# Variants of a minibinder against a Nocardia DUF4913 protein

The target is a DUF4913 domain-containing protein from Nocardia.

Target sequence: MTETPQEQQIPTYKNVVEFVENYLSVVYRRQVSDLSDTVWCPEWWNHTEAIARLDAVWRAWEHLRQDGATGMSVWFLDHADKHMAVLLDPKGPFKYCSVRNGHKDMLIPLPLTAPPHGMFSNPADNSEPADPEPTDPEPAENLQSAGSEARR

Starting binder: MSAPDRLMLAAMMLVALLRQGKRGSRRAKRRYERTIREAMRELGFTPEERREVWREIDRAAREKNPKEFTALLNSLFDKIEAAQERAARRR

Structure prediction before any mutation:
């Protein structure tokens, strides 16, 4: 029984929050005042898109920094710059947020129309009727309710 | 993605969705709840360890003060990591 798989190694930062606080915010500095053409949300963790993007940026950092020749250049050009351009864009997920006023929860999920019945007719892919009825407008407390949607 | 990574990301996503209140998708909340449950089962968490993770998620979801929220989020991560380490020793 030899060594653990590489993906089980201890990362430099324990989670994306530590990465953002101790690395990204320190090295990726931008002017985000009211007079700039960029925006930033100090409570970025209130945005599912920011969580997903910055988690991806952090994991790419952990991987790419191991390549001493080009890893960090690839990380900046293909990962950090791309995701940060989206987050800092005034039309992006932080549109209603600011450093002065903090997080404003104003954006809604993209509106959708369900596809026509049978358009994706792979029976295995269409066998998930598990969410037929969002009946309760349950608040954040729904974590404690047993059994709803829950295989556990 | 590994079960530890799925657990951590899903917990963050669920906390964010819960803090969005009615603007957060109920279907997405249930999906991340399921992901969390499945990851904890795969990792061998005890029922008490699982209950502690849910309590920390709920605490973080309810916190209105940004500084306190950051501390609660770090507490959630610490509890998840500690449970993972204990579960790994039991294997």
């Amino acid at each position: 029984m030899t060594e653990t798989p590489q993906e089980q190694q201890i990362p430099t930062y324990k989670n994306v929050v530590e990465f953002v606080e101790n690395y990204l915010s320190v090295v990726y500095r931008r002017q985000v005042s009211d007079l700039s053409d960029t925006v930033w949300c100090p409570e970025w963790w209130n945005h599912t898109e920011a969580i997903a993007r910055l988690d991806a940026v952090w994991r790419a950092w952990e991987h790419l920094r191991q390549d001493g020749a080009t890893g960090m250049s690839v990380w900046f050009l293909d990962h950090a710059d791309k995701h940060m351009a989206v987050l800092l864009d005034p039309k992006g997920p932080f549109k209603y947020c600011s450093v002065r006023n903090g997080h404003k929860d104003m954006l809604i999920p993209l509106p959708l129309t369900a596809p026509p019945h049978g358009m994706f007719s792979n029976p295995a892919d269409n066998s998930e009727p598990a969410d037929p009825e969002p009946t309760d407008p349950e608040p954040a407390e729904n974590l404690q309710s047993a059994g709803s949607e829950a295989r556990r | 993605m590994s079960a530890p990574d799925r657990l951590m990301l899903a917990a963050m996503m669920l906390v964010a969705l819960l803090r969005q209140g009615k603007r957060g998708s109920r279907r997405a909340k249930r999906r991340y709840e399921r992901t969390i449950r499945e990851a904890m089962r795969e990792l061998g968490f005890t029922p008490e360890e699982r209950r502690e993770v849910w309590r920390e998620i709920d605490r973080a979801a309810r916190e209105k003060n940004p500084k306190e929220f950051t501390a609660l989020l770090n507490s959630l991560f610490d509890k998840i990591e500690a449970a993972q380490e204990r579960a790994a020793r039991r294997r």

All structures and binding outcomes here are computed predictions, with nothing measured at the bench.

## Mutant 1: A16H and F77V

In the starting binder, Ala16 on helix 1 rests against the target's Asn46, and Phe77 on helix 4 lies on the target's Asn15 and Val17. Together, A16H and F77V are predicted to impair binding severely, so the start remains the current lead.

The mutant has no reliable placement on the target. Histidine may crowd the space that alanine fits, or valine may fall short of the surface that phenylalanine covers.

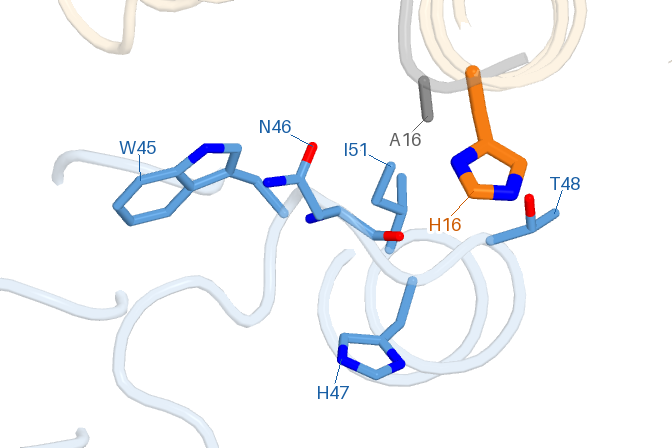
A16H, with the old side chain in gray, the new one in orange, and target residues including Trp45, Asn46 and Thr48 in blue. These views use one predicted model apiece and draw its polar contacts as dashes; the text follows the consensus of the predictions, so the two can differ.

## Mutant 2: L14V and R31P

Neither Leu14 on the binder's helix 1 nor Arg31 on helix 2 touches the target consistently. Predicted binding is essentially unchanged with L14V and R31P, and the pair is not kept.

The new residues also lack stable contacts. The binder shifts, losing Arg23's hydrogen bond to the backbone of target Met106 and Phe77's contact with target Val17. Proline usually strains a helix, but no net cost shows here.

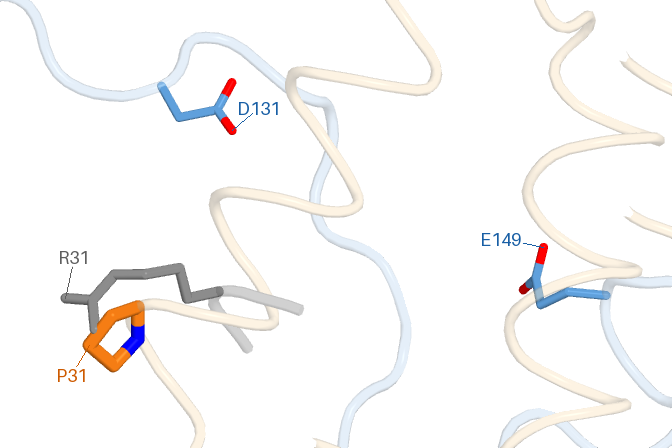
R31P, shown with target Asp131 and Glu149.

## Mutant 3: A16I and R37D

A16I replaces the alanine beside target Asn46, while R37D reverses the charge of a helix 2 arginine lying against target Arg152. The result is a poorer predicted binder, and the current lead stands.

The complex is too uncertain to read contacts from. Aspartate would seem a reasonable neighbor for an arginine, so suspicion falls on the branched bulk at position 16, though the edits cannot be separated.

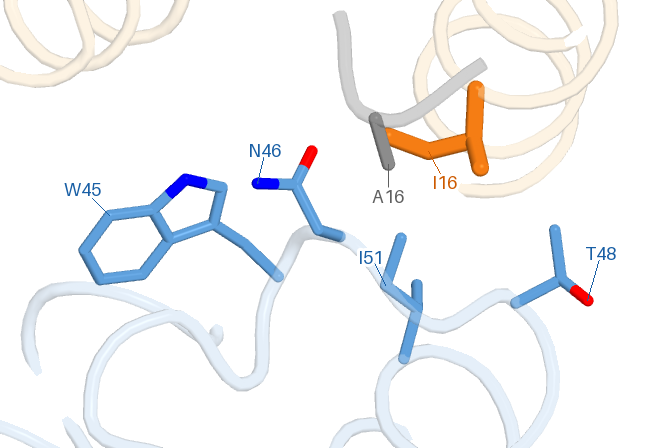
A16I among target Trp45, Asn46, Thr48 and Ile51.

## Mutant 4: L18E

L18E puts an acid on helix 1, in place of a leucine with no persistent partner on the target. It makes little difference to predicted binding, and leucine stays.

The binder moves, and its Glu18 just grazes target Arg151. The charges are complementary, but such a glancing encounter probably contributes little.

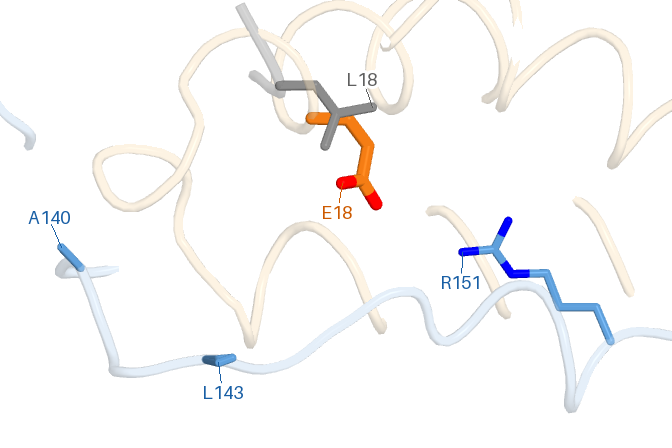
L18E, with target Ala140, Leu143 and Arg151.

## Mutant 5: R30E

R30E reverses a charge on helix 2, where Arg30 has no regular contact with the target. This is neither a better nor a poorer predicted binder, and it is set aside.

Glu30 finds no partner either, which may explain the indifference. The pose shifts, and binder Arg23 again loses its hydrogen bond to the backbone of target Met106.

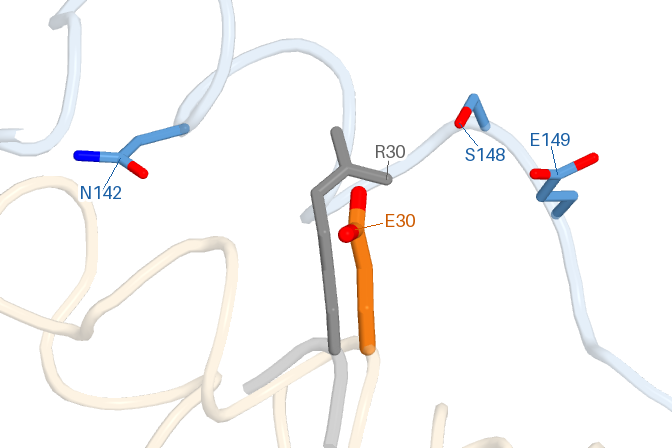
R30E, with target Asn142, Ser148 and Glu149.

## Mutant 6: A16Y and I57F

A16Y places a ring where alanine meets target Asn46, and I57F places another on helix 3, where Ile57 has no lasting target contact. The combination is a far poorer predicted binder and is dropped.

No dependable complex emerges. Histidine, isoleucine and tyrosine at position 16 have now all accompanied that result, which suggests there is little room here, although each came with a second edit.

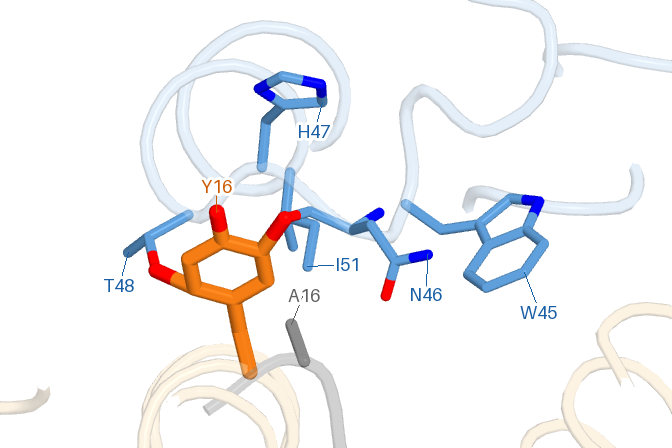
A16Y, with target Trp45, Asn46, His47, Thr48 and Ile51.

## Mutant 7: R31M

R31M exchanges a helix 2 arginine that has no stable target partner for a flexible, uncharged side chain. The edit is predicted to improve binding, and this mutant becomes the current lead.

The binder repositions, but Met31 does not engage the target, so its contacts do not explain the gain. An indirect effect is possible, with methionine removing a charge while suiting the helix better than the proline of mutant 2.

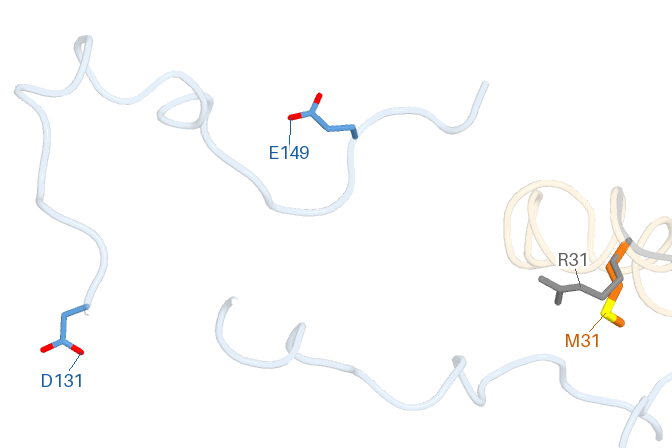
R31M, shown with target Asp131 and Glu149.

## Mutant 8: M8Q and E33K

Met8 on the binder's helix 1 and Glu33 on helix 2 both lack consistent target contacts. With M8Q and E33K, predicted binding improves greatly, and both edits join R31M in the current lead.

In the shifted pose, Gln8 lies against target Asn15 and hydrogen-bonds to the target's Lys14 backbone and Arg59. Lys33 forms a salt bridge with target Glu138 and a hydrogen bond to the backbone of target Pro139. Binder Met12 also picks up target Val17, and binder Leu18 reaches target Pro139 and Glu141.

Either edit could account for the gain. Glutamine's amide can both donate and accept hydrogen bonds, while lysine should suit the target's acidic, proline-rich C-terminal tail much better than glutamate does.

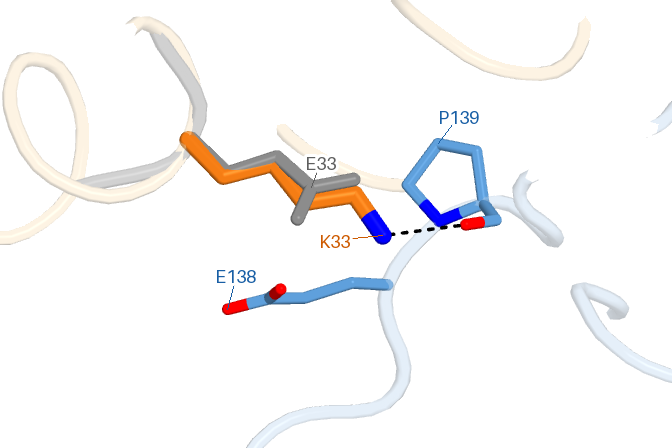
E33K beside target Glu138 and Pro139, with the old binder laid onto the new pose.

## Mutant 9: K29I and D58E

Binder Lys29 on helix 2 lies along target Glu141 and hydrogen-bonds to its backbone, while Asp58 on helix 3 touches target Pro139. K29I with D58E gives a better predicted binder, which takes over as the current lead.

Ile29 only brushes Glu141, but Glu58 keeps Pro139 and extends to target Leu143. The binder's Met12 gains target Trp45, its Arg30 settles against Glu141, and its Ala61 backbone hydrogen-bonds to target Gln144. Binder Leu18 leaves Glu141, and binder Glu38 no longer sits near the like charge of target Asp131. A better seating of the tail may outweigh the lost hydrogen bond, though neither edit can be credited alone.

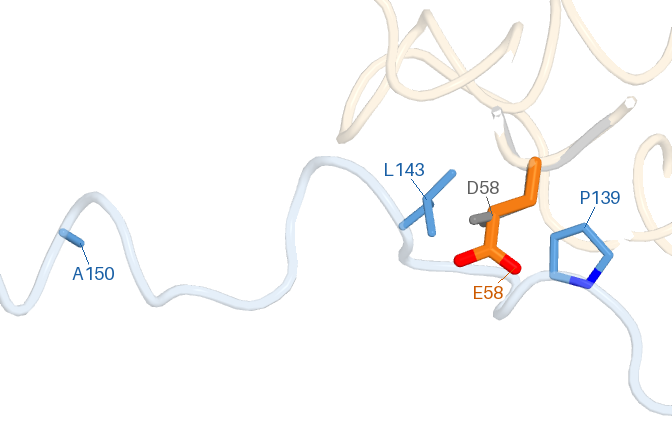
D58E, with target Pro139, Leu143 and Ala150.

## Mutant 10: I29Y and I57F

I29Y and I57F make two binder isoleucines aromatic, the first lightly touching target Glu141 and the second target Pro139. They are predicted to impair binding sharply, and neither is retained.

Tyr29 looks well placed, hydrogen-bonding to the target backbone at Pro139, Ala140 and Glu141. Phe57, however, has no stable partner, and the binder loses Met12's contact with target Trp45, Trp54's with target Asp136, and Lys64's hydrogen bond to target Gln144. The local gains seem to come at the expense of the wider interface.

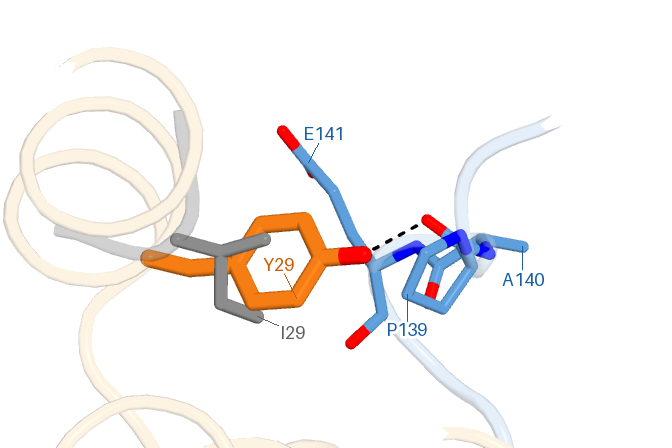
I29Y alongside target Pro139, Ala140 and Glu141.

## Mutant 11: R37K and E81Y

Binder Arg37 now rests on target Pro134 and forms a salt bridge with target Glu138, while Glu81 on helix 4 skims target Lys14. R37K and E81Y yield a poorer predicted binder, leaving the current lead in place.

Lys37 keeps the salt bridge but lies on target Thr135, and Tyr81 loses touch with the target. Binder Arg34 gives up its salt bridge to target Asp131, and the binder's Arg30 and Trp54 lose some packing against the tail. Arginine's shape may matter along with its charge, although removing the acid near Lys14 could also contribute.

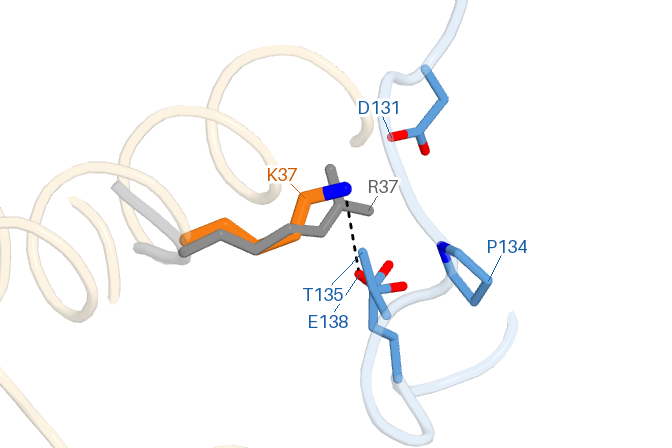
R37K, with target Asp131, Pro134, Thr135 and Glu138.

## Mutant 12: M13Q and R37L

M13Q alters the helix 1 methionine that covers target Thr48 and Ile51, and R37L replaces the arginine spanning target Pro134 and Glu138. This pair is predicted to impair binding and is not carried forward.

Gln13 retains both neighbors and adds a hydrogen bond to the Thr48 backbone. Leu37 still meets Pro134 but cannot pair with Glu138. Losing that salt bridge is a plausible cost, as is setting a polar amide against the hydrophobic Ile51.

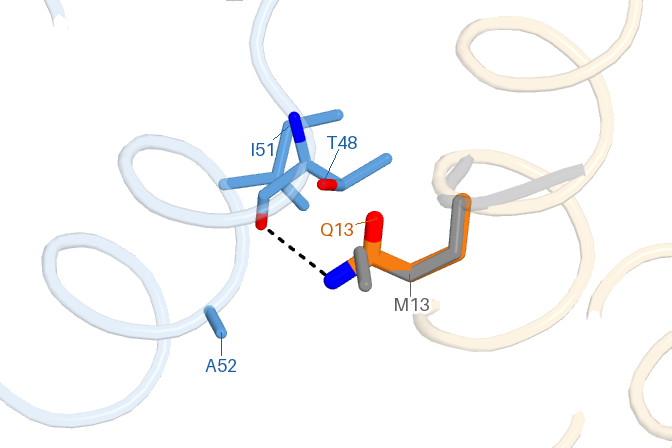
M13Q beside target Thr48, Ile51 and Ala52.

## Mutant 13: L18F and I57E

The binder's Leu18 sits against target Pro139, which its Ile57 only just reaches. Introducing L18F and I57E makes a much poorer predicted binder, so the current lead is unchanged.

Phe18 spreads over target Pro139, Glu141 and Leu143, while Glu57 makes no lasting contact. On helix 1, Gln8 slips off target Asn15, and Met12 off target Val17 and Trp44. The larger ring may unseat that helix, or the new acid may be unwelcome so near the acidic tail.

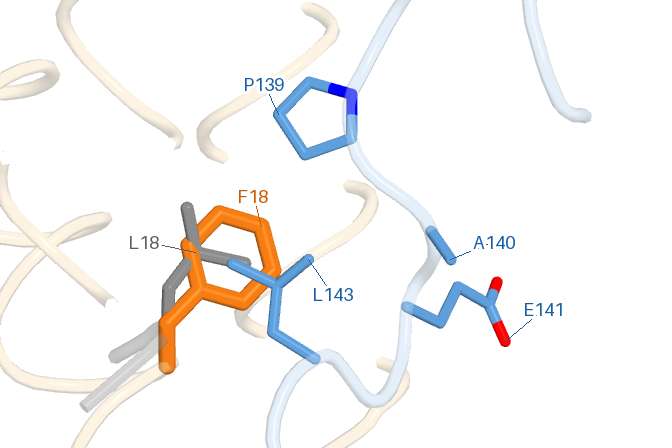
L18F, with target Pro139, Ala140, Glu141 and Leu143.

## Mutant 14: I57F and E81Q

I57F and E81Q change binder residues that make only marginal contact, with target Pro139 and Lys14 respectively. Predicted binding is heavily impaired, and both edits are discarded.

The new side chains keep those light touches, yet binder Met12 loses target Trp44 and Trp45, and binder Trp54 loses target Asp136. Every mutant that replaces Ile57 has fared far worse, so it may support the binder's own helix packing. It has never been changed alone, however.

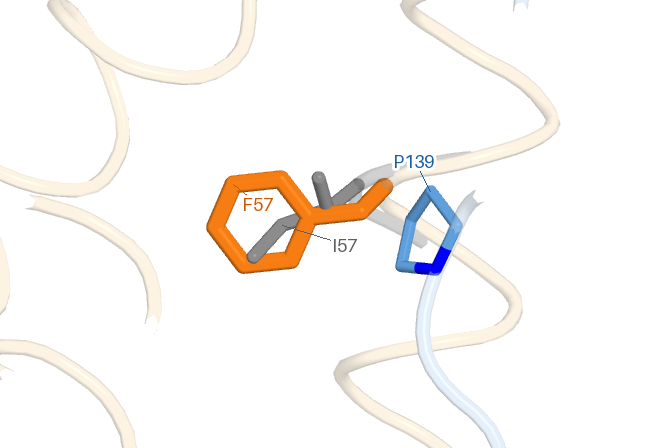
I57F beside target Pro139.

## Mutant 15: R30E and W54F

In the current lead, Arg30 forms a salt bridge with target Glu141, and Trp54 on helix 3 lies across target Asp136, Glu138 and Pro139. R30E together with W54F is predicted to impair binding greatly, and the mutant is not kept.

Neither new residue holds on to the target. The pose shifts, and the binder's Met12, Leu18 and Lys33 lose their packing against target Trp45, Pro139 and Glu138, respectively. R30E was harmless in mutant 5, when Arg30 had no partner, but here it probably repels Glu141. The smaller ring at position 54 may also offer the tail too little surface.

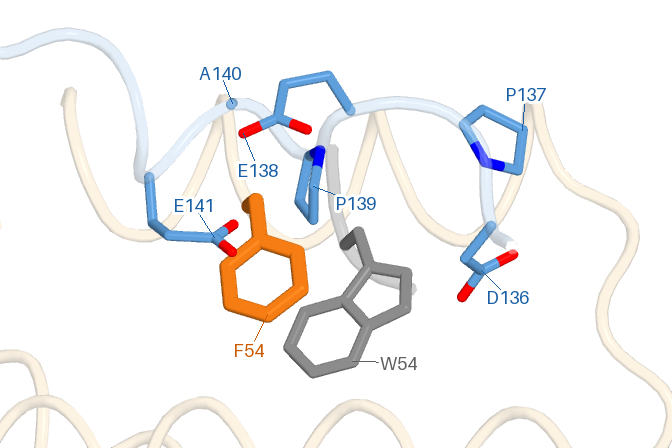
W54F, with the target stretch from Asp136 to Glu141.

## The best design

Mutant 9 is the best overall, carrying M8Q, K29I, R31M, E33K and D58E. It is a far better predicted binder than the start, and its interface is modelled with confidence.

Final binder: MSAPDRLQLAAMMLVALLRQGKRGSRRAIRMYKRTIREAMRELGFTPEERREVWREIERAAREKNPKEFTALLNSLFDKIEAAQERAARRR

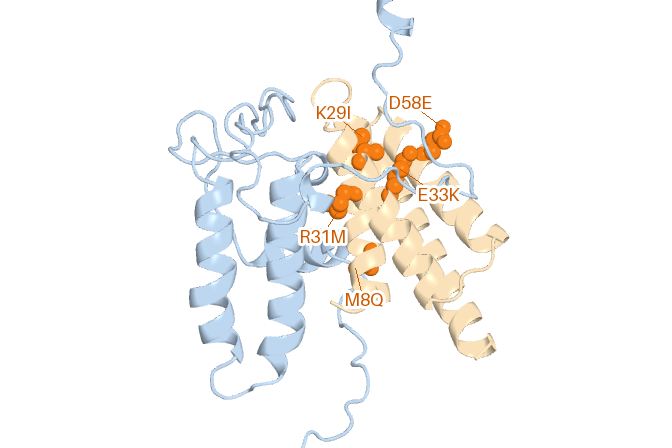
The final complex, with the target in pale blue, the binder in pale orange, and side chains that differ from the start as orange spheres.

## What this target wants from a binder

The predictions favor a binder that engages both the target's helical body and its acidic tail. Against the body, helix 1 supplies hydrophobic side chains at Leu9, Met12, Met13 and Leu17, with Met12 nestled among target Val16, Val17, Trp44, Trp45 and Ile51. Polar residues flank them: binder Asp5 and Gln8 meet target Arg59, and binder Arg19 meets target Asn46. From helix 4, Pro66, Phe69 and Thr70 cover target Trp45, Asn74 and Phe77 contact target Asn15, and Asp78 pairs with target Lys14.

Along the tail, the predictions favor positive charge. The binder's Arg30 pairs with target Glu141, its Lys33 and Arg37 with Glu138, its Arg34 with Asp131, and its Arg50 with Asp136. Target Pro139 rests on the binder's aliphatic Leu18, broad Trp54 and long Glu58.

The changes to avoid are inferred from paired edits, so they are less certain. The predictions disfavor bulk at binder position 16, aromatic or acidic replacements for Ile57, giving up Arg37, and an acid at position 30 combined with a smaller ring at 54. They also favor preserving the packing of Met12 and Trp54 over collecting extra contacts at a single site.